A binder for this site on the muconolactone isomerase domain-containing protein from Bacteroidota faced a mixed chemical problem. An exposed strand offered backbone hydrogen bonds, a neighboring helix presented acidic side chains, and the loop between them carried nonpolar groups. A single nanobody (VHH) surface had to complement all three.

Target sequence: MNRIAVITTKYASNYPDVDFEALKQKEIPMVMKWKEEGIIENFFVRTDANGAMLFFKDMEMEQVANKIESLPFFPYLEKVEYIDLNKIF

Starting nanobody sequence: EVQLLESGGGEVQPGGSLRLSCAASGFTFSSSVMSWYRQAPGKQREWVSTIFRLGFTKYAESVKGRFTISRDNAKNTLYLQMSSLRAEDTAVYYCAKLKSFTIDINFGPEDVDYWGQGTLVTVKP

Modelled complex:
């Protein structure tokens, strides 16, 4: 059983003209659909709102990268890391 | 073996246009994040533009509105359309394949997996 963790970083202060609340309203339904499809196990948002962690299951790195690049927040991310994981328990 | 082969460089008058091409082989081009960098004589190599897997693009401030990066995944080719060229655009231009799974907005040279050999663009003063 493989997992791919995606760790995003953003600083909204770097984009003062961007309506991040509007982007959030577009992004949430996309991620919820992935949860319904069974391809996301967990989704966490940092308490300072400066990033997120998404845990994809049973997917290839290219598939995950394509999904992340389709997200409304992607143009404004400062950093994105993709980490291949084995689930132990 | 990864190969990146640039072409299309040459001399041009200020205000002119050129299109650079980069033929790629040895990796899955459609899964790659690709960039152009340039190096003027006596200067450090600098980032110009990046195109991501699904076609989202970013540009250095100095070239926004004048340069367009594009890709043709069927031909494994990266392009840079340059217009409104200025003397300060004179440089060797490098095609680059970025590391696939860490993306940093700075696009420093440490983000590059493989470099092309470069093609010279000269904008006459």
């Amino acid at each position: 059983m493989n997992r791919i963790a995606v760790i995003t970083t953003k600083y909204a202060s770097n984009y003062p003209d961007v309506d991040f609340e509007a982007l959030k309203q577009k992004e949430i339904p996309m991620v919820m659909k992935w949860k319904e499809e069974g391809i996301i196990e967990n989704f966490f948002v940092r308490t300072d709102a400066n990033g997120a962690m998404l845990f994809f299951k049973d997917m290839e790195m290219e598939q995950v990268a394509n999904k992340i690049e389709s997200l409304p927040f992607f143009p404004y991310l400062e950093k994105v890391e993709y980490i291949d994981l084995n689930k132990i328990f | 073996e990864v190969q990146l082969l640039e072409s299309g460089g040459g001399e041009v008058q200020p205000g002119g246009s050129l299109r650079l091409s980069c033929a790629a082989s040895g990796f899955t081009f459609s899964s790659s994040v690709m960039s152009w960098y340039r190096q003027a004589p006596g200067k450090q190599r600098e980032w110009v533009s990046t195109i991501f897997r699904l076609g989202f693009t970013k540009y250095a401030e100095s070239v926004k509105g004048r340069f367009t990066i594009s890709r043709d995944n069927a031909k494994n080719t990266l392009y840079l359309q340059m217009s409104s060229l200025r003397a300060e655009d004179t440089a060797v231009y490098y095609c680059a394949k970025l590391k696939s799974f860490t993306i940093d907005i700075n696009f420093g040279p440490e983000d590059v997996d493989y470099w092309g050999q470069g093609t010279l663009v000269t904008v006459k003063p």

The structures were computed rather than measured, as was each verdict on whether a substitution strengthened, weakened or maintained binding. Residues were numbered sequentially along each chain, without an antibody numbering scheme.

In the starting model, the nanobody's CDR3 paired with the target strand at E78, V80 and Y82. CDR2 lay across the target's helix and loop from A65 to P75, and CDR1 reached target E62. Each variant was made from, and compared with, the best design so far, called the incumbent.

## Variant 1: I105F

In CDR3, I105 rested against target E78 and shared a backbone hydrogen bond with it. Its replacement by phenylalanine was predicted to be highly advantageous, and the variant became the incumbent. F105 kept the bond and extended its packing to target F74, L77 and K79, while binder K58 gained a hydrogen bond to target Y15. The ring probably covered nonpolar surface that isoleucine could not reach.

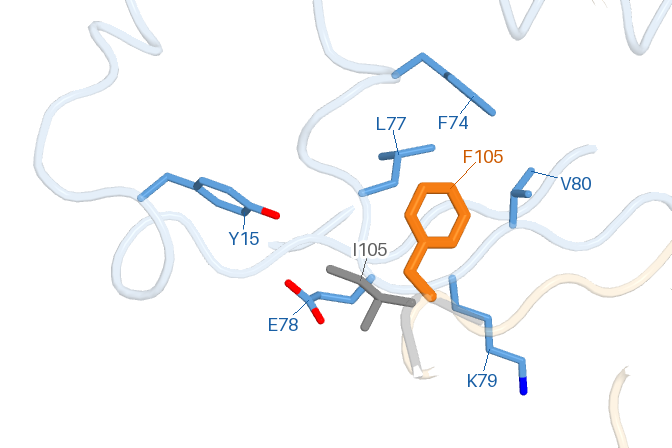
I105F is shown with the old side chain in gray, the new one in orange, and target Y15, F74, L77, E78, K79 and V80 in blue. These views use one predicted model apiece and draw its polar contacts as dashes; the text follows the consensus of the predictions, so the two can differ.

## Variant 2: F52W

F52 of CDR2 lay against target E69 and F74. Tryptophan here was computed to be strongly unfavorable and was not kept. W52 touched the same two residues, and binder F105 added contact with target V80, so the contacts did not explain the loss. The larger ring may have fitted the space poorly.

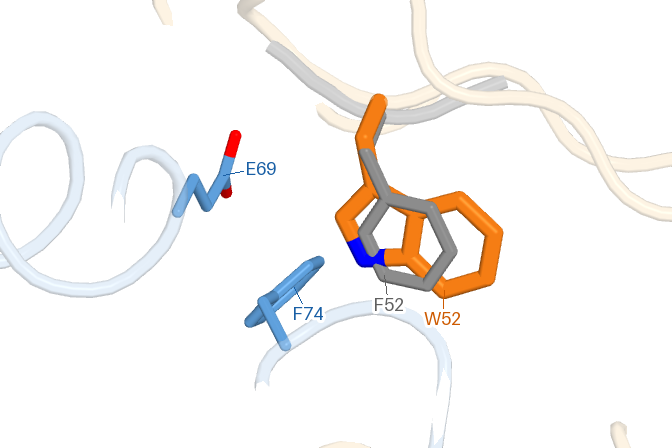
F52W is shown beside target E69 and F74.

## Variant 3: D104S and F105L

Binder D104 only grazed target E78 and K79, whereas F105 packed against both, as well as target F74 and L77. With serine and leucine in their places, the variant came out far behind in the prediction and was set aside.

S104 remained peripheral, and L105 kept the strand hydrogen bond but no longer reached target F74. In CDR2, L54 lost its contact with target N66 and its backbone bond to target E69, and K58 exchanged its bond to target Y15 for one to the backbone of target L77. Removal of the ring was a plausible cause, although the two substitutions were not separated.

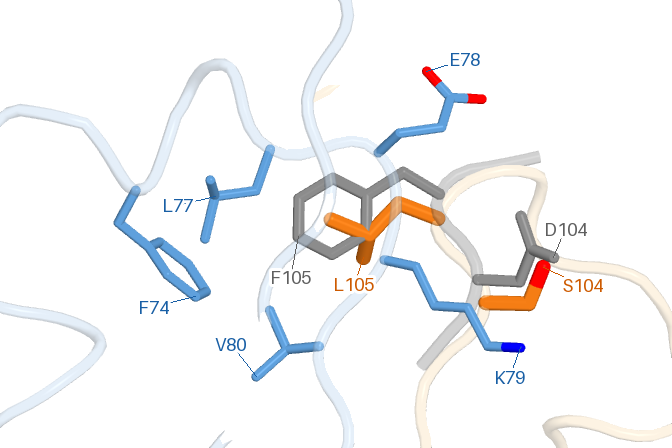
D104S and F105L appear with target F74, L77, E78, K79 and V80.

## Variant 4: L54N

L54 of CDR2 sat against target N66, E69 and S70, its backbone hydrogen-bonded to E69. Asparagine was predicted to be damaging, so leucine stayed. N54 added a hydrogen bond to the backbone of target E69 but gave up the packing on N66 and S70. An amide must shed water to form such a bond, and the gain apparently did not repay the lost packing.

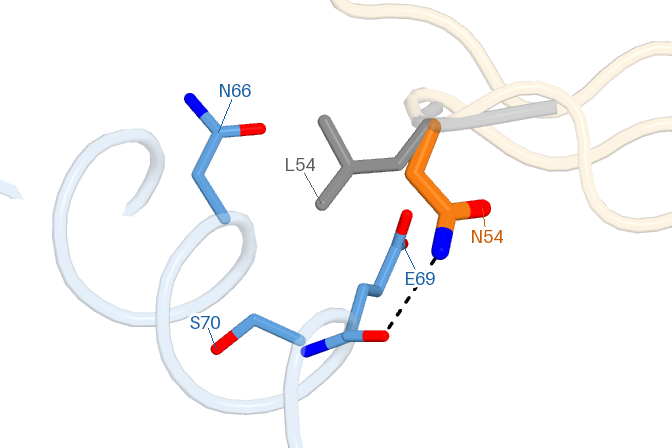
L54N is shown with target N66, E69 and S70.

## Variant 5: I103E

In CDR3, I103 touched target V80 and paired with its backbone. The glutamate variant came out behind in the prediction and was dropped. The backbone bond survived, but this position's packing on V80 disappeared, as did the bond from binder K58 to target Y15. New contacts from binder F101 to target A65 and binder F105 to target V80 did not compensate. A carboxylate was probably a poor neighbor for valine on an already acidic surface.

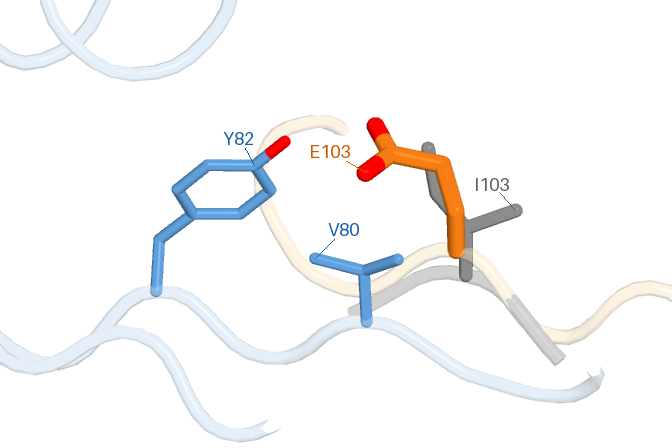
I103E appears next to target V80 and Y82.

## Variant 6: F101Y and D111Q

F101 of CDR3 packed against target M61 and Y82 and paired with the Y82 backbone, while D111 in the same loop had no lasting target contact. Together, the substitutions were computed to be favorable, and both entered the incumbent.

Y101 reproduced the phenylalanine's contacts and Q111 still made no steady ones, leaving the gain unexplained. The hydroxyl may have suited a partly exposed position, or removing a negative charge may have eased approach to the acidic site. Neither substitution could be credited alone.

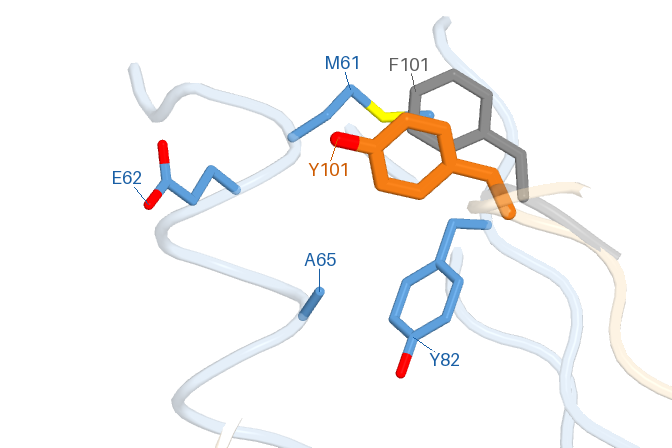
F101Y is shown with target M61, E62, A65 and Y82.

## Variant 7: T102P and I103V

Binder T102 leaned on target E81, and I103 supplied the backbone bond to target V80. The proline and valine pair was predicted to be severely damaging and was rejected. V103 kept the bond, but P102 left E81 and merely brushed V80. CDR2 also loosened: R53 lost target A65, and L54 lost target N66 and its backbone bond to target E69. Proline restricts the backbone and may have distorted the paired strand, though the shorter valine could have contributed.

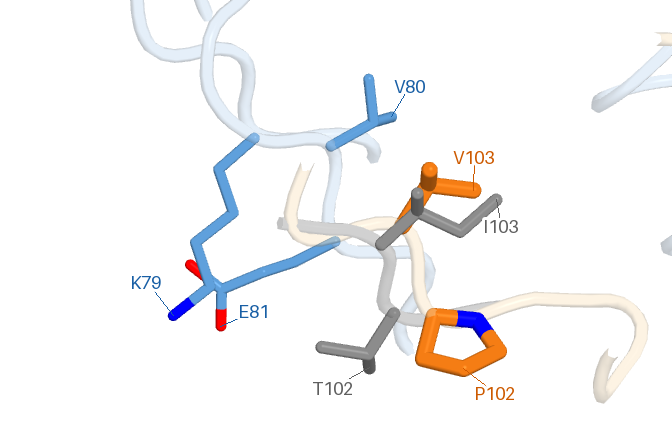
T102P and I103V appear alongside target K79, V80 and E81.

## Variant 8: L54F and I103F

Phenylalanine replaced both binder L54, which contacted target N66, E69 and S70, and binder I103, which paired with target V80. The variant came out far behind in the prediction, and the incumbent stood.

Both rings packed against the target, but F54 lacked the backbone bond to target E69. Binder Y101 gained contact with target E62 and A65 while losing its backbone bond to target Y82, which bonded to binder T102 instead. Binder S31 and R53 also lost packing. The added bulk, at either or both positions, seemed to have shifted the interface.

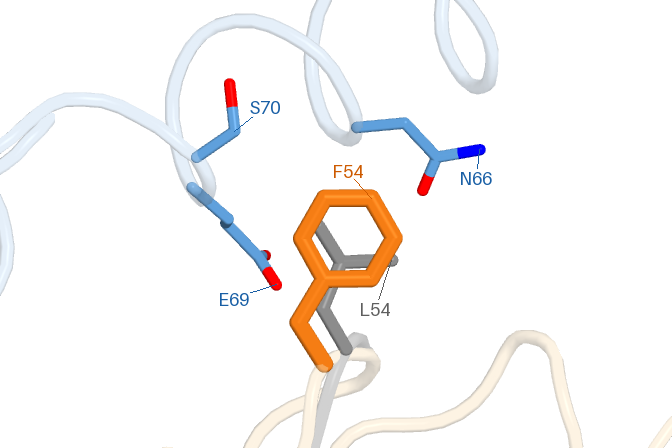
L54F is shown against target N66, E69 and S70.

## Variant 9: L54I and F105D

Binder L54 lay on the target helix at N66, E69 and S70, and binder F105 on target F74, L77 and E78. The combination of isoleucine and aspartate was computed to be highly unfavorable and was discarded. The complex could not be modelled reliably, so no new contacts could be assigned. Placing a charge against the nonpolar patch was a likely liability, but the role of I54 remained unknown.

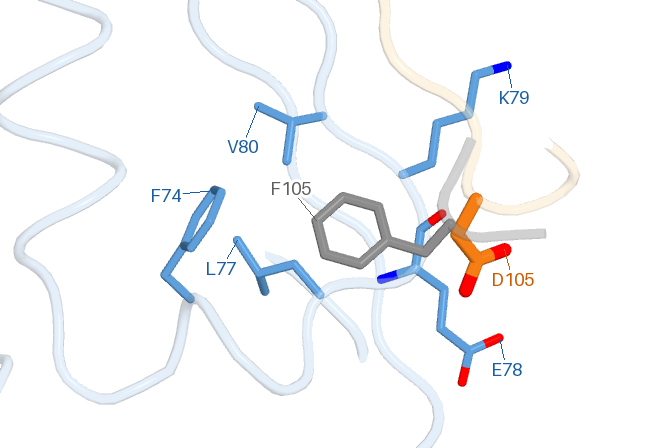
F105D is drawn with target F74, L77, E78, K79 and V80.

## Variant 10: Y101F and I103M

In CDR3, Y101 contacted target M61 and Y82, and I103 paired with target V80. Restoring phenylalanine while introducing methionine was predicted to be damaging, and neither was retained. Both backbone bonds persisted, F101 added target E62, and binder F105 added target V80. These contacts offered no clear explanation; the missing hydroxyl or methionine's greater flexibility might have been responsible.

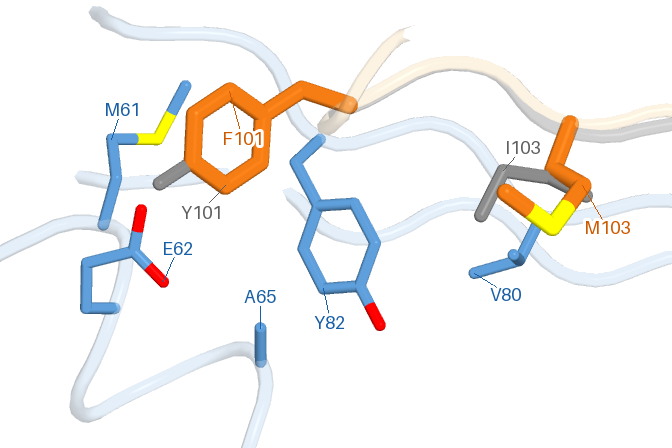
Y101F and I103M appear with target M61, E62, A65, V80 and Y82.

## Variant 11: S30G

S30 of CDR1 made only glancing contact with target E62. Glycine was predicted to be tolerated, with essentially no change, so the incumbent kept serine. G30 had no persistent target contact, suggesting that the side chain had contributed little.

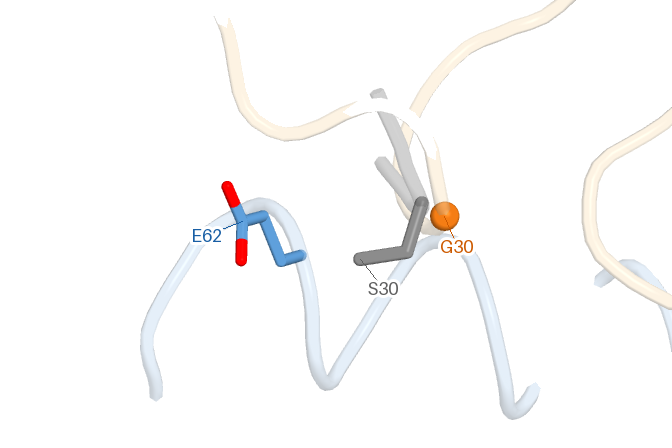
S30G is shown with target E62.

## Variant 12: F105W

Binder F105 covered target F74, L77 and E78. Enlarging it to tryptophan was computed to be unfavorable, and phenylalanine remained. W105 preserved those contacts, reached target K79 and V80, and hydrogen-bonded to the backbone of target L77. The added contacts did not account for the outcome, but accommodating the indole may have cost more than they returned.

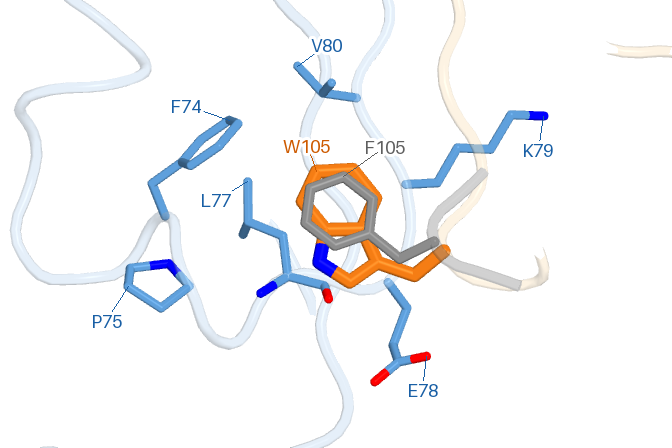
F105W appears among target F74, P75, L77, E78, K79 and V80.

## Variant 13: F52W

Binder F52, still against target E69 and F74, was changed to tryptophan in the incumbent that now carried Y101 and Q111. The variant came out far behind in the prediction and was not adopted. W52 kept both partners and binder F105 gained target V80, but binder L54 lost its backbone bond to target E69. The agreement between two backgrounds suggested limited room at position 52.

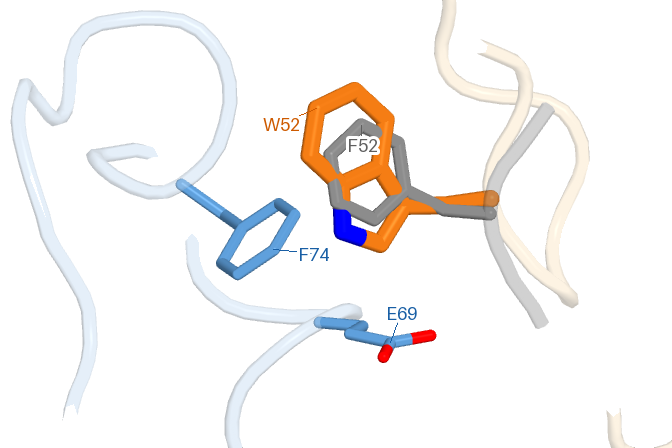
F52W is drawn with target E69 and F74.

## Variant 14: S31I

S31 of CDR1 touched target E62 and formed a hydrogen bond with it. Isoleucine was predicted to be damaging, so serine was kept. I31 maintained the contact but lost the bond, probably leaving the carboxylate beside a nonpolar group that could not replace the hydroxyl.

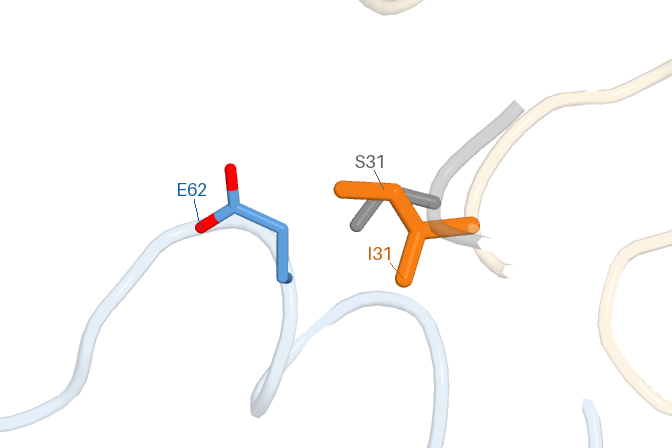
S31I is shown beside target E62.

## Variant 15: I103Y

Binder I103 held target V80 through their backbone hydrogen bond. Tyrosine was computed to be strongly unfavorable, leaving the incumbent unchanged. Y103 kept the bond and packed against V80, while binder Y101 and F105 gained target A65 and V80, respectively. No lost contact explained the result. The compact, β-branched isoleucine may have supported the paired strand better than a long aromatic side chain.

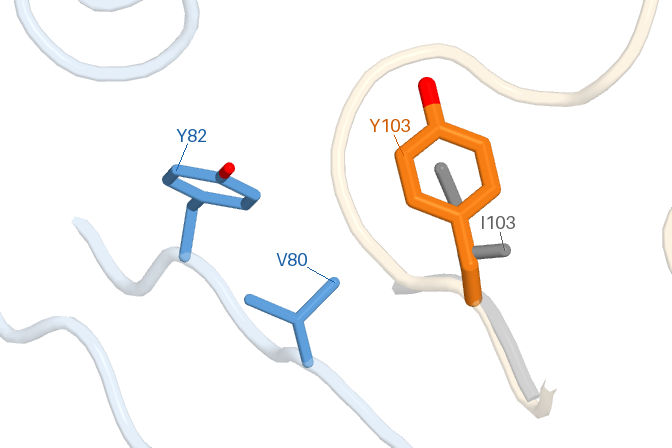
I103Y appears with target V80 and Y82.

## Variant 16: F56V

F56 of CDR2 rested on the target loop at F74 and P75. The valine variant came out ahead in the prediction and became the incumbent. V56 touched the same two residues, so the contacts did not reveal why. A smaller side chain may have covered the loop with less crowding.

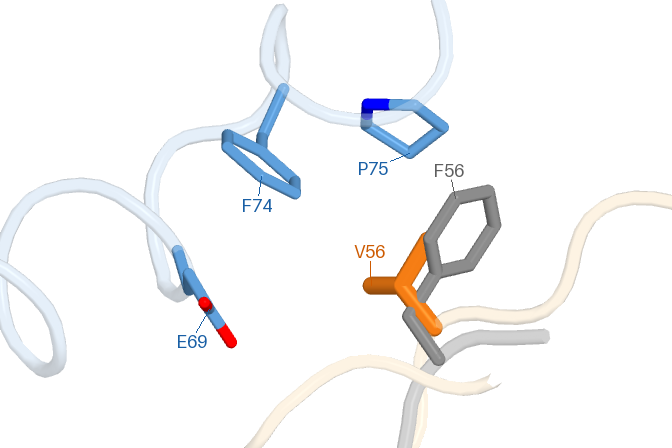
F56V is shown with target E69, F74 and P75.

## The resulting design

The best design overall was variant 16, which carried F56V, F101Y, I105F and D111Q. It came out far ahead of the starting nanobody in the prediction, and its interface was modelled with confidence.

Final nanobody sequence: EVQLLESGGGEVQPGGSLRLSCAASGFTFSSSVMSWYRQAPGKQREWVSTIFRLGVTKYAESVKGRFTISRDNAKNTLYLQMSSLRAEDTAVYYCAKLKSYTIDFNFGPEQVDYWGQGTLVTVKP

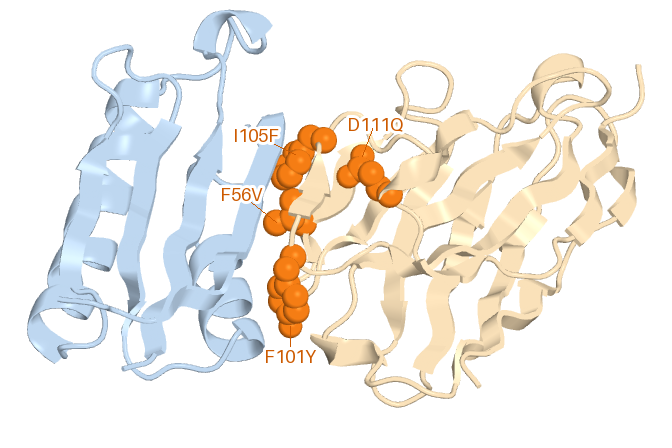
The whole final complex is shown with the target in pale blue, the binder in pale orange, and the side chains that differ from the start as orange spheres.

## What the target asked of a binder

The predictions favored a CDR3 whose positions 101, 103 and 105 paired, backbone to backbone, with target Y82, V80 and E78. The clearest gain came from phenylalanine at 105, against target F74 and L77. Isoleucine and tryptophan ranked lower there, as did double substitutions containing leucine or aspartate. At 103, isoleucine was preferred to glutamate and tyrosine, and no combination that replaced it helped. At 101, an aromatic ring lay on target M61 and Y82, with tyrosine favored when accompanied by binder Q111.

In CDR2, the predictions favored nonpolar side chains of closely matched size: phenylalanine at 52, leucine at 54 and valine at 56. Polar contacts surrounded them, including the hydrogen bond from S31 of CDR1 to target E62. Binder R53 formed a salt bridge with target E69, and binder K58 bonded to target Y15 and the P75 backbone, although neither was varied. Binder position 30 tolerated losing its side chain.

The predictions argued against tryptophan at 52, asparagine at 54, isoleucine at 31, and acidic or oversized side chains at 103 and 105. Proline at 102 was suspect, though never tested alone. Additional contacts were an unreliable guide, and the favored designs were those that kept the backbone hydrogen bonds while covering the target's nonpolar surface without excess bulk.